Researcher: The target is sporulation protein YabP from an unclassified Eubacteriales bacterium, possibly just one domain of it, and the binder is a nanobody.

Target: MVVNEKREAAVKHNISMDNRQRFSASGIVEVISFEESVIIIDTKQGVLVIKGKNLHIDKLNLETSEIELNGQIDSLTYNSNPKRKTKGFIKSLFK

Starting nanobody: DVQLQASGGGSVQAGGSLRLSCVASQNLDDFIALGWYRQVPGSQRERVALILGDLILYAGSVEGRFTISRDNAKNSIYLQMNNLKPEDSAVYYCRAYRGVHYWGQGTQVTVSS

How does it sit?

Modeller: Mostly against the target's strands. Numbering runs sequentially along each chain, with no antibody scheme. In the binder's CDR2, Leu52 and Leu57 cover a hydrophobic patch of target Ile40, Val47 and Val49. In CDR3, Arg95, Tyr97 and His101 gather around target Ile32. Framework Tyr37 hydrogen bonds to target Ser33, and framework Arg47 forms a salt bridge with target Glu35. All structures and binding effects here are computed, and none has been tested experimentally.

Researcher: The first round changes binder Leu52 to Phe. What happens?

Modeller: Leu52 rests on target Ile40 and Val47, with a backbone hydrogen bond to Asn79. The mutant is predicted to bind more weakly. Phe keeps that bond but trades Val47 for Val49, which binder Leu57 stops touching. The ring may crowd its neighbour.

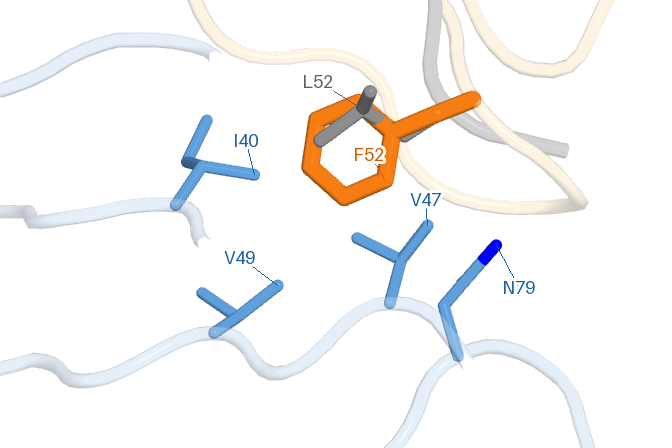
Leu52 to Phe beside target Ile40, Val47, Val49 and Asn79, with the old side chain gray, the new one orange and target residues blue. Dashes in these pictures mark polar contacts in a single prediction; the discussion ignores those that don't recur across predictions.

Researcher: And Tyr97 to Phe in CDR3?

Modeller: Tyr97 lies against target Glu30, Ile32 and Asp42, and hydrogen bonds to Asp42. This is a predicted loss. Phe preserves the packing but has no hydroxyl to offer the carboxylate, which is the likely cost. Binder His101 also loses a hydrogen bond to the backbone of target Val31.

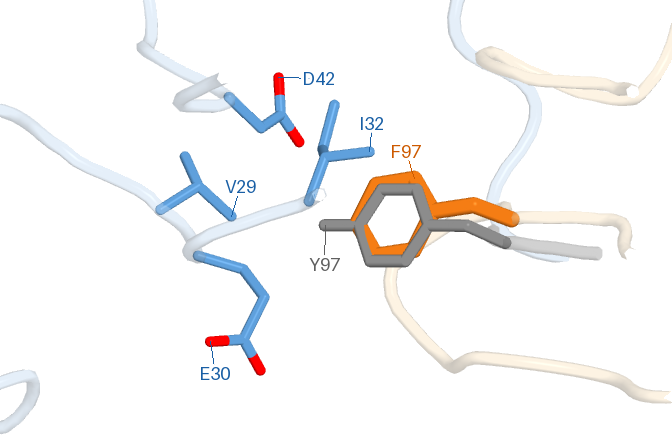
Tyr97 to Phe near target Glu30, Ile32 and Asp42.

Researcher: What about Leu50 to Ile in CDR2?

Modeller: Leu50 only grazes target Ile32 and Ile40. The mutation is expected to enhance affinity, and it joins the best design so far. Ile50 settles against Ile40, perhaps because branching nearer the backbone puts its bulk within reach.

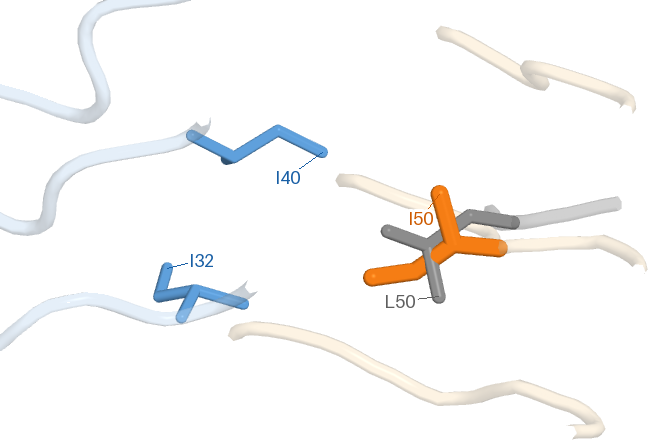
Leu50 to Ile near target Ile32 and Ile40.

Researcher: With Ile50 in place, how does Tyr97 to Phe fare?

Modeller: Tyr97 has the same packing and the same bond to target Asp42. Again the mutant is predicted to bind more weakly. That bond is the only contact lost this time, which strengthens the case for the hydroxyl.

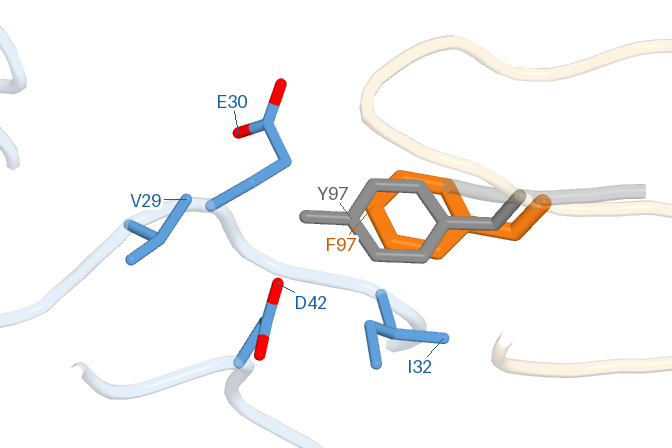
Tyr97 to Phe in the Ile50 design, near target Glu30, Ile32 and Asp42.

Researcher: Now the binder's own Ile32, in CDR1, to Val?

Modeller: It brushes target Ile32, Asp42, Val47 and Arg84. Predicted affinity is essentially unchanged, so Ile stays. Val still skims target Ile32 and Val47, and a side chain this peripheral probably has little to lose. Binder His101 loses contacts with target Val31 and Ile32 at no evident cost.

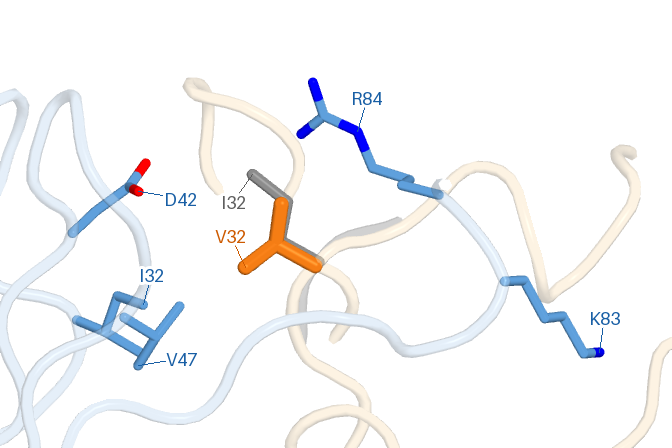
Binder Ile32 to Val near target Ile32, Asp42, Val47 and Arg84.

Researcher: What does Leu52 to Gln do?

Modeller: Here Leu52 sits on target Ile40, its backbone bonded to Asn79. Gln is expected to reduce affinity. It touches Val47 and adds a hydrogen bond to Asn79, but both it and binder Ile50 come off Ile40, and binder Tyr37 loses target Ser33. A polar amide seems a poor exchange for hydrophobic cover.

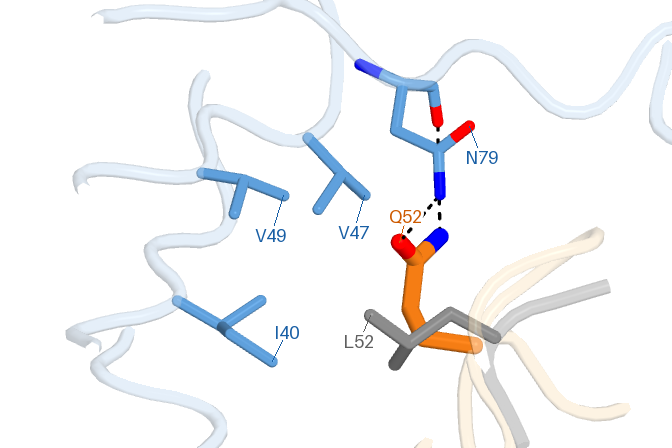
Leu52 to Gln among target Ile40, Val47, Val49 and Asn79.

Researcher: And Tyr97 to Leu?

Modeller: From Tyr97's position across target Glu30, Ile32 and Asp42, this brings a large predicted loss. Leu reaches only Ile32, and binder Tyr37 and His101 lose their hydrogen bonds. Contacts gained elsewhere apparently cannot replace the ring and its hydroxyl.

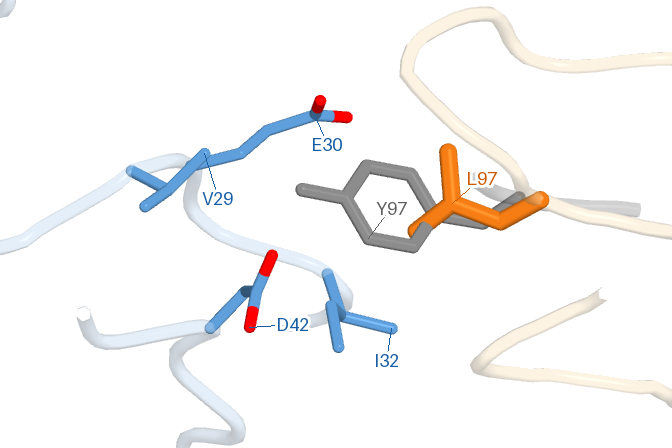
Tyr97 to Leu near target Glu30, Ile32 and Asp42.

Researcher: Next is Leu55 to Ile, in CDR2.

Modeller: Leu55 has only glancing contact with target Val49 and Asn79. The mutant is predicted to bind more tightly, so the best design so far now has Ile50 and Ile55. Ile packs against Asn79, and neighbouring binder Asp54 gains hydrogen bonds to the side chain and backbone of target Ser80. Better seating of this loop may outweigh His101 loosening from target Val31 and Ile32.

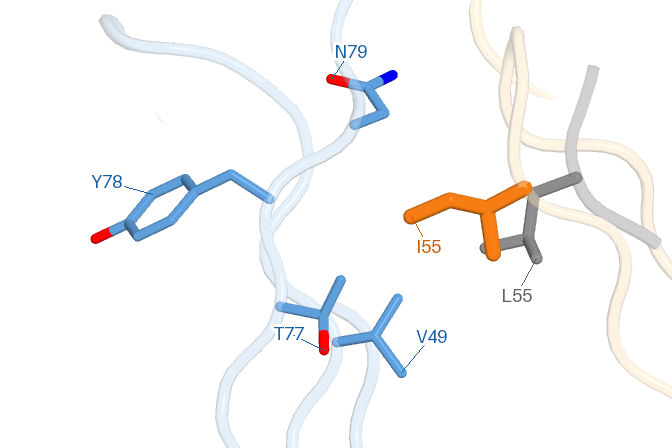
Leu55 to Ile near target Val49, Tyr78 and Asn79.

Researcher: How about Tyr97 to Ser?

Modeller: Tyr97 still spans target Glu30, Ile32 and Asp42. Ser is expected to reduce affinity. It scarcely reaches Glu30, so its hydroxyl is probably too close to the backbone to substitute. The contacts don't explain why Leu's predicted penalty was larger.

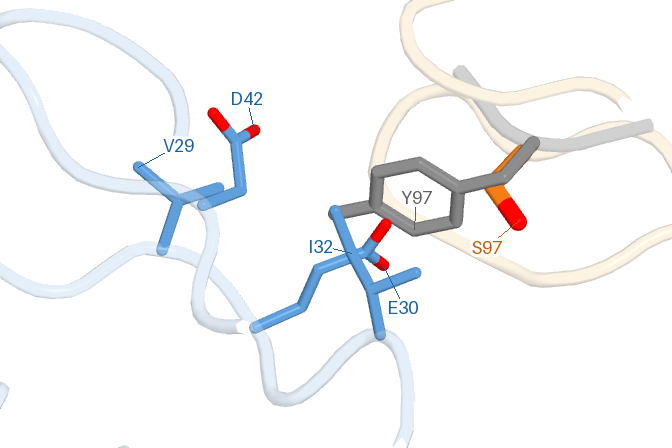
Tyr97 to Ser near target Glu30, Ile32 and Asp42.

Researcher: What if Ile50 goes back to Leu?

Modeller: Ile50 is packed against target Ile40. Reverting leaves predicted binding about level, and Ile is retained. Leu again makes only faint contact with Ile40, so Ile's earlier advantage seems to depend on the surrounding design and deserves some caution.

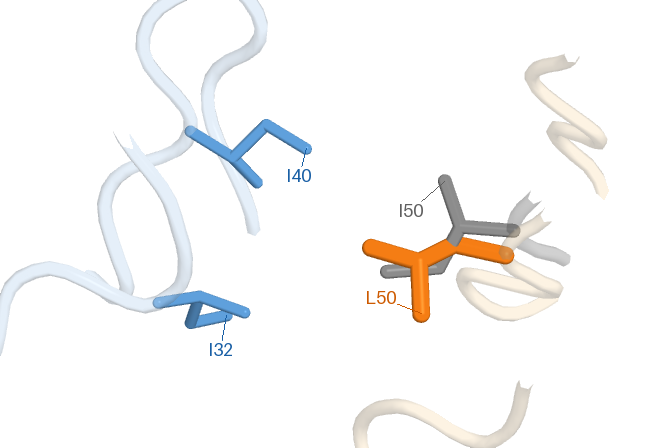
Ile50 to Leu near target Ile32 and Ile40.

Researcher: And Ile55 to Tyr?

Modeller: Ile55 leans on target Asn79. With Tyr, the binder is predicted to bind more weakly. Tyr keeps that contact and hydrogen bonds to target Lys51, but binder Asp54 lets go of target Ser80. The new bond probably doesn't repay that loss.

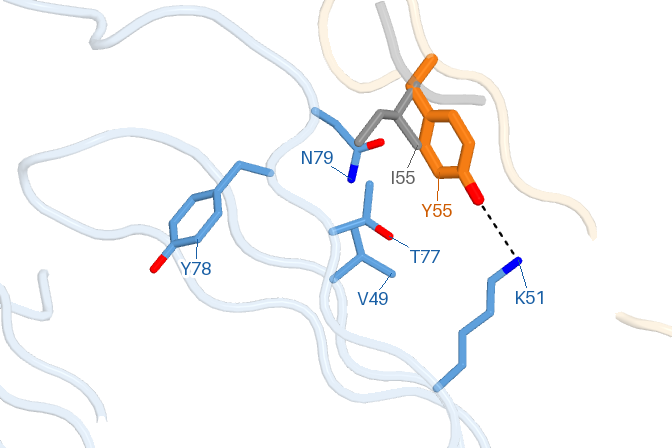
Ile55 to Tyr near target Val49, Lys51 and Asn79.

Researcher: Then Ile55 to Val?

Modeller: Starting from the same Asn79 contact, this is a predicted loss too. Val still touches Asn79, yet Asp54 again leaves target Ser80. Of the residues tried at 55, only Ile accompanies that pairing in this setting, suggesting that its exact shape positions the loop.

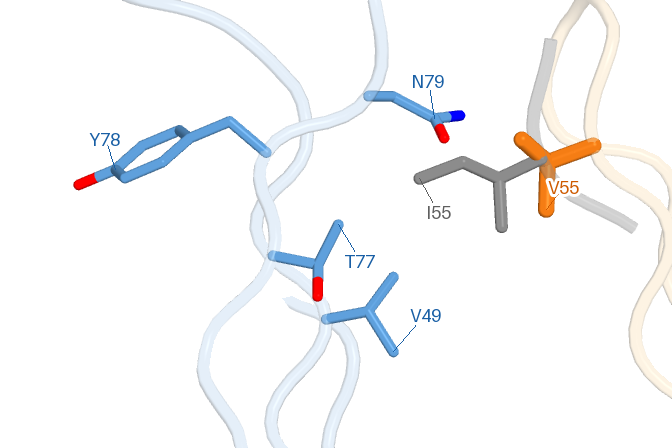
Ile55 to Val near target Val49, Tyr78 and Asn79.

Researcher: What comes of Arg95 to Thr in CDR3?

Modeller: Arg95 lies against target Ile32 and hydrogen bonds to its backbone. Expected affinity hardly moves, and Arg stays. Thr has no lasting target contact, but binder His101 moves onto Ile32 and may compensate.

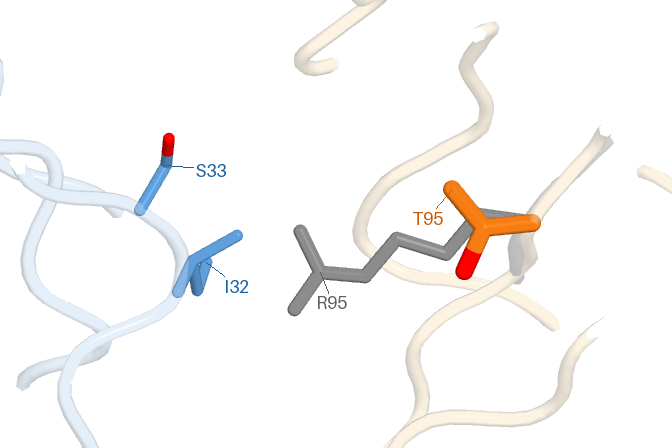
Arg95 to Thr near target Ile32 and Ser33.

Researcher: And Leu52 to Trp?

Modeller: Leu52 covers target Ile40 and Val47 and bonds through its backbone to Asn79. The mutant is predicted to bind much more weakly. Trp touches Val47, Val49 and Asn79 but gives up Ile40 and the backbone bond, while binder Asp54 loses target Ser80. The indole looks too bulky for the loop to seat.

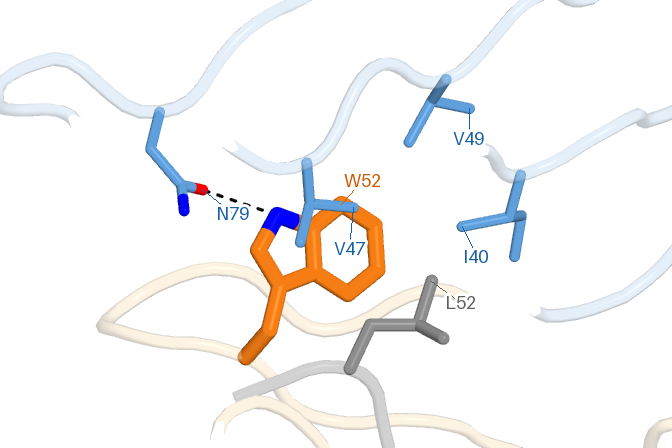
Leu52 to Trp among target Ile40, Val47, Val49 and Asn79.

Researcher: What about His101 to Phe in CDR3?

Modeller: By now His101 only skims target Glu30, Val31 and Ile32. Phe gives a predicted gain and enters the best design so far, alongside Ile50 and Ile55. It packs against Glu30 and Ile32, and binder Ala33 also meets target Ile32. A nonpolar ring probably suits Ile32 and the carbon stretch of Glu30 better than an imidazole does.

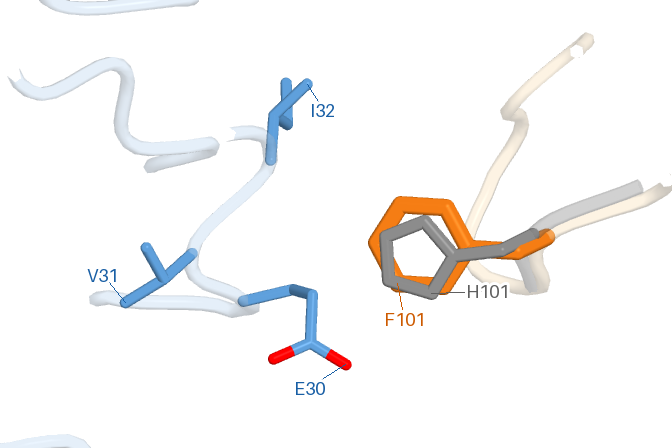
His101 to Phe near target Glu30, Val31 and Ile32.

Researcher: How does Leu52 to Val fare?

Modeller: Leu52 still holds target Ile40, Val47 and Asn79. Shortening it is expected to reduce affinity. Val keeps Val47 and the backbone bond but seems too short for Ile40. Binder Asp54's hold on target Ser80 also thins, and Tyr37 loses target Ser33.

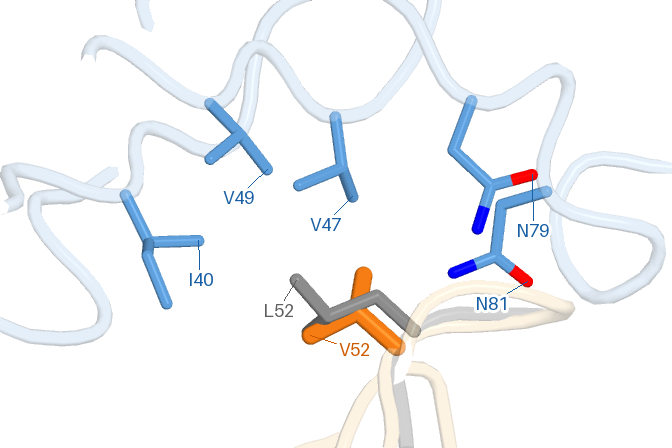
Leu52 to Val among target Ile40, Val47, Val49 and Asn79.

Researcher: And Leu57 to Phe in CDR2?

Modeller: Leu57 sits on target Ile40 and Val49. The predicted loss is large. Phe keeps both and adds Val38, but the whole binder shifts, pulling its Ala33, Tyr37 and Ile50 off their partners. The ring apparently fits only at the expense of the wider interface.

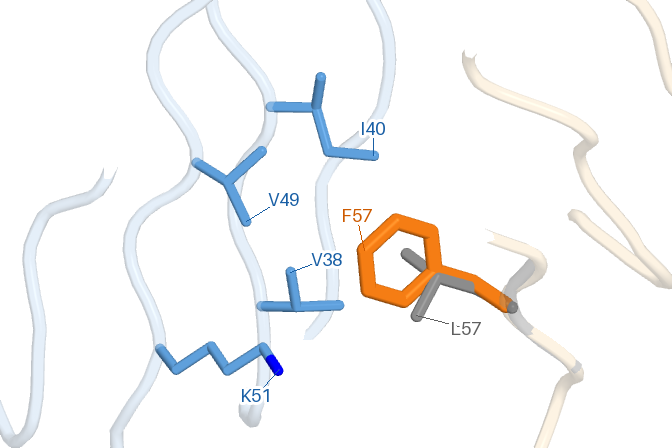
Leu57 to Phe near target Val38, Ile40 and Val49.

Researcher: What does Asp54 to His do in CDR2?

Modeller: Asp54 nestles against target Ser80, hydrogen bonding to its side chain and backbone. His is predicted to bind more weakly. It switches to Asn79, bonding to that backbone instead, and binder Ala33 leaves target Ile32. A compact carboxylate is probably the better acceptor for Ser80's hydroxyl and amide.

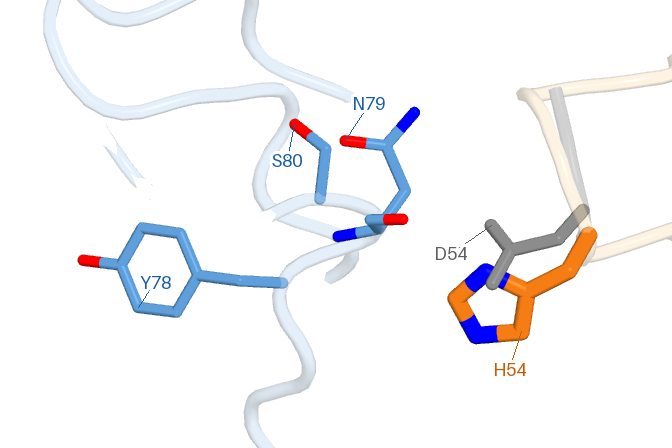
Asp54 to His near target Tyr78, Asn79 and Ser80.

Researcher: Which design is best overall?

Modeller: The one combining Leu50 to Ile, Leu55 to Ile and His101 to Phe. It is predicted to bind much more tightly than the start, with a confidently modelled interface.

Its sequence: DVQLQASGGGSVQAGGSLRLSCVASQNLDDFIALGWYRQVPGSQRERVAIILGDIILYAGSVEGRFTISRDNAKNSIYLQMNNLKPEDSAVYYCRAYRGVFYWGQGTQVTVSS

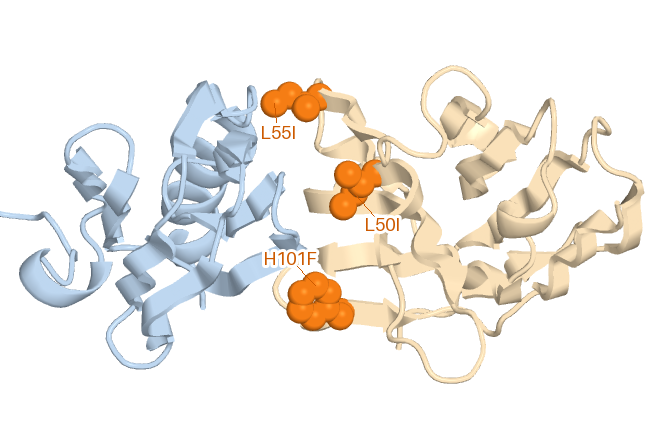
The whole final complex, with the target pale blue, the binder pale orange and the side chains that differ from the start as orange spheres.

Researcher: So what does this target want from a binder?

Modeller: The predictions favor medium-sized aliphatic side chains over target Ile40, Val47 and Val49: binder Leu52, Leu57 and, less certainly, Ile50. Around target Glu30 and Ile32 they favor rings, with Phe at binder 101 and Tyr at 97, whose hydroxyl can reach target Asp42. At the target's Asn79 and Ser80 loop they favor binder Ile55 beside Asp54. Framework Tyr37 and Arg47 keep their polar links to target Ser33 and Glu35, though neither was varied, while binder 32 and 95 each tolerated a smaller residue.

They argue against aromatics at binder 52, 55 or 57, a shorter or polar residue at 52, Val at 55, His at 54, and stripping Tyr97 of its ring or hydroxyl. An added contact is a poor trade when it unseats the contacts around it.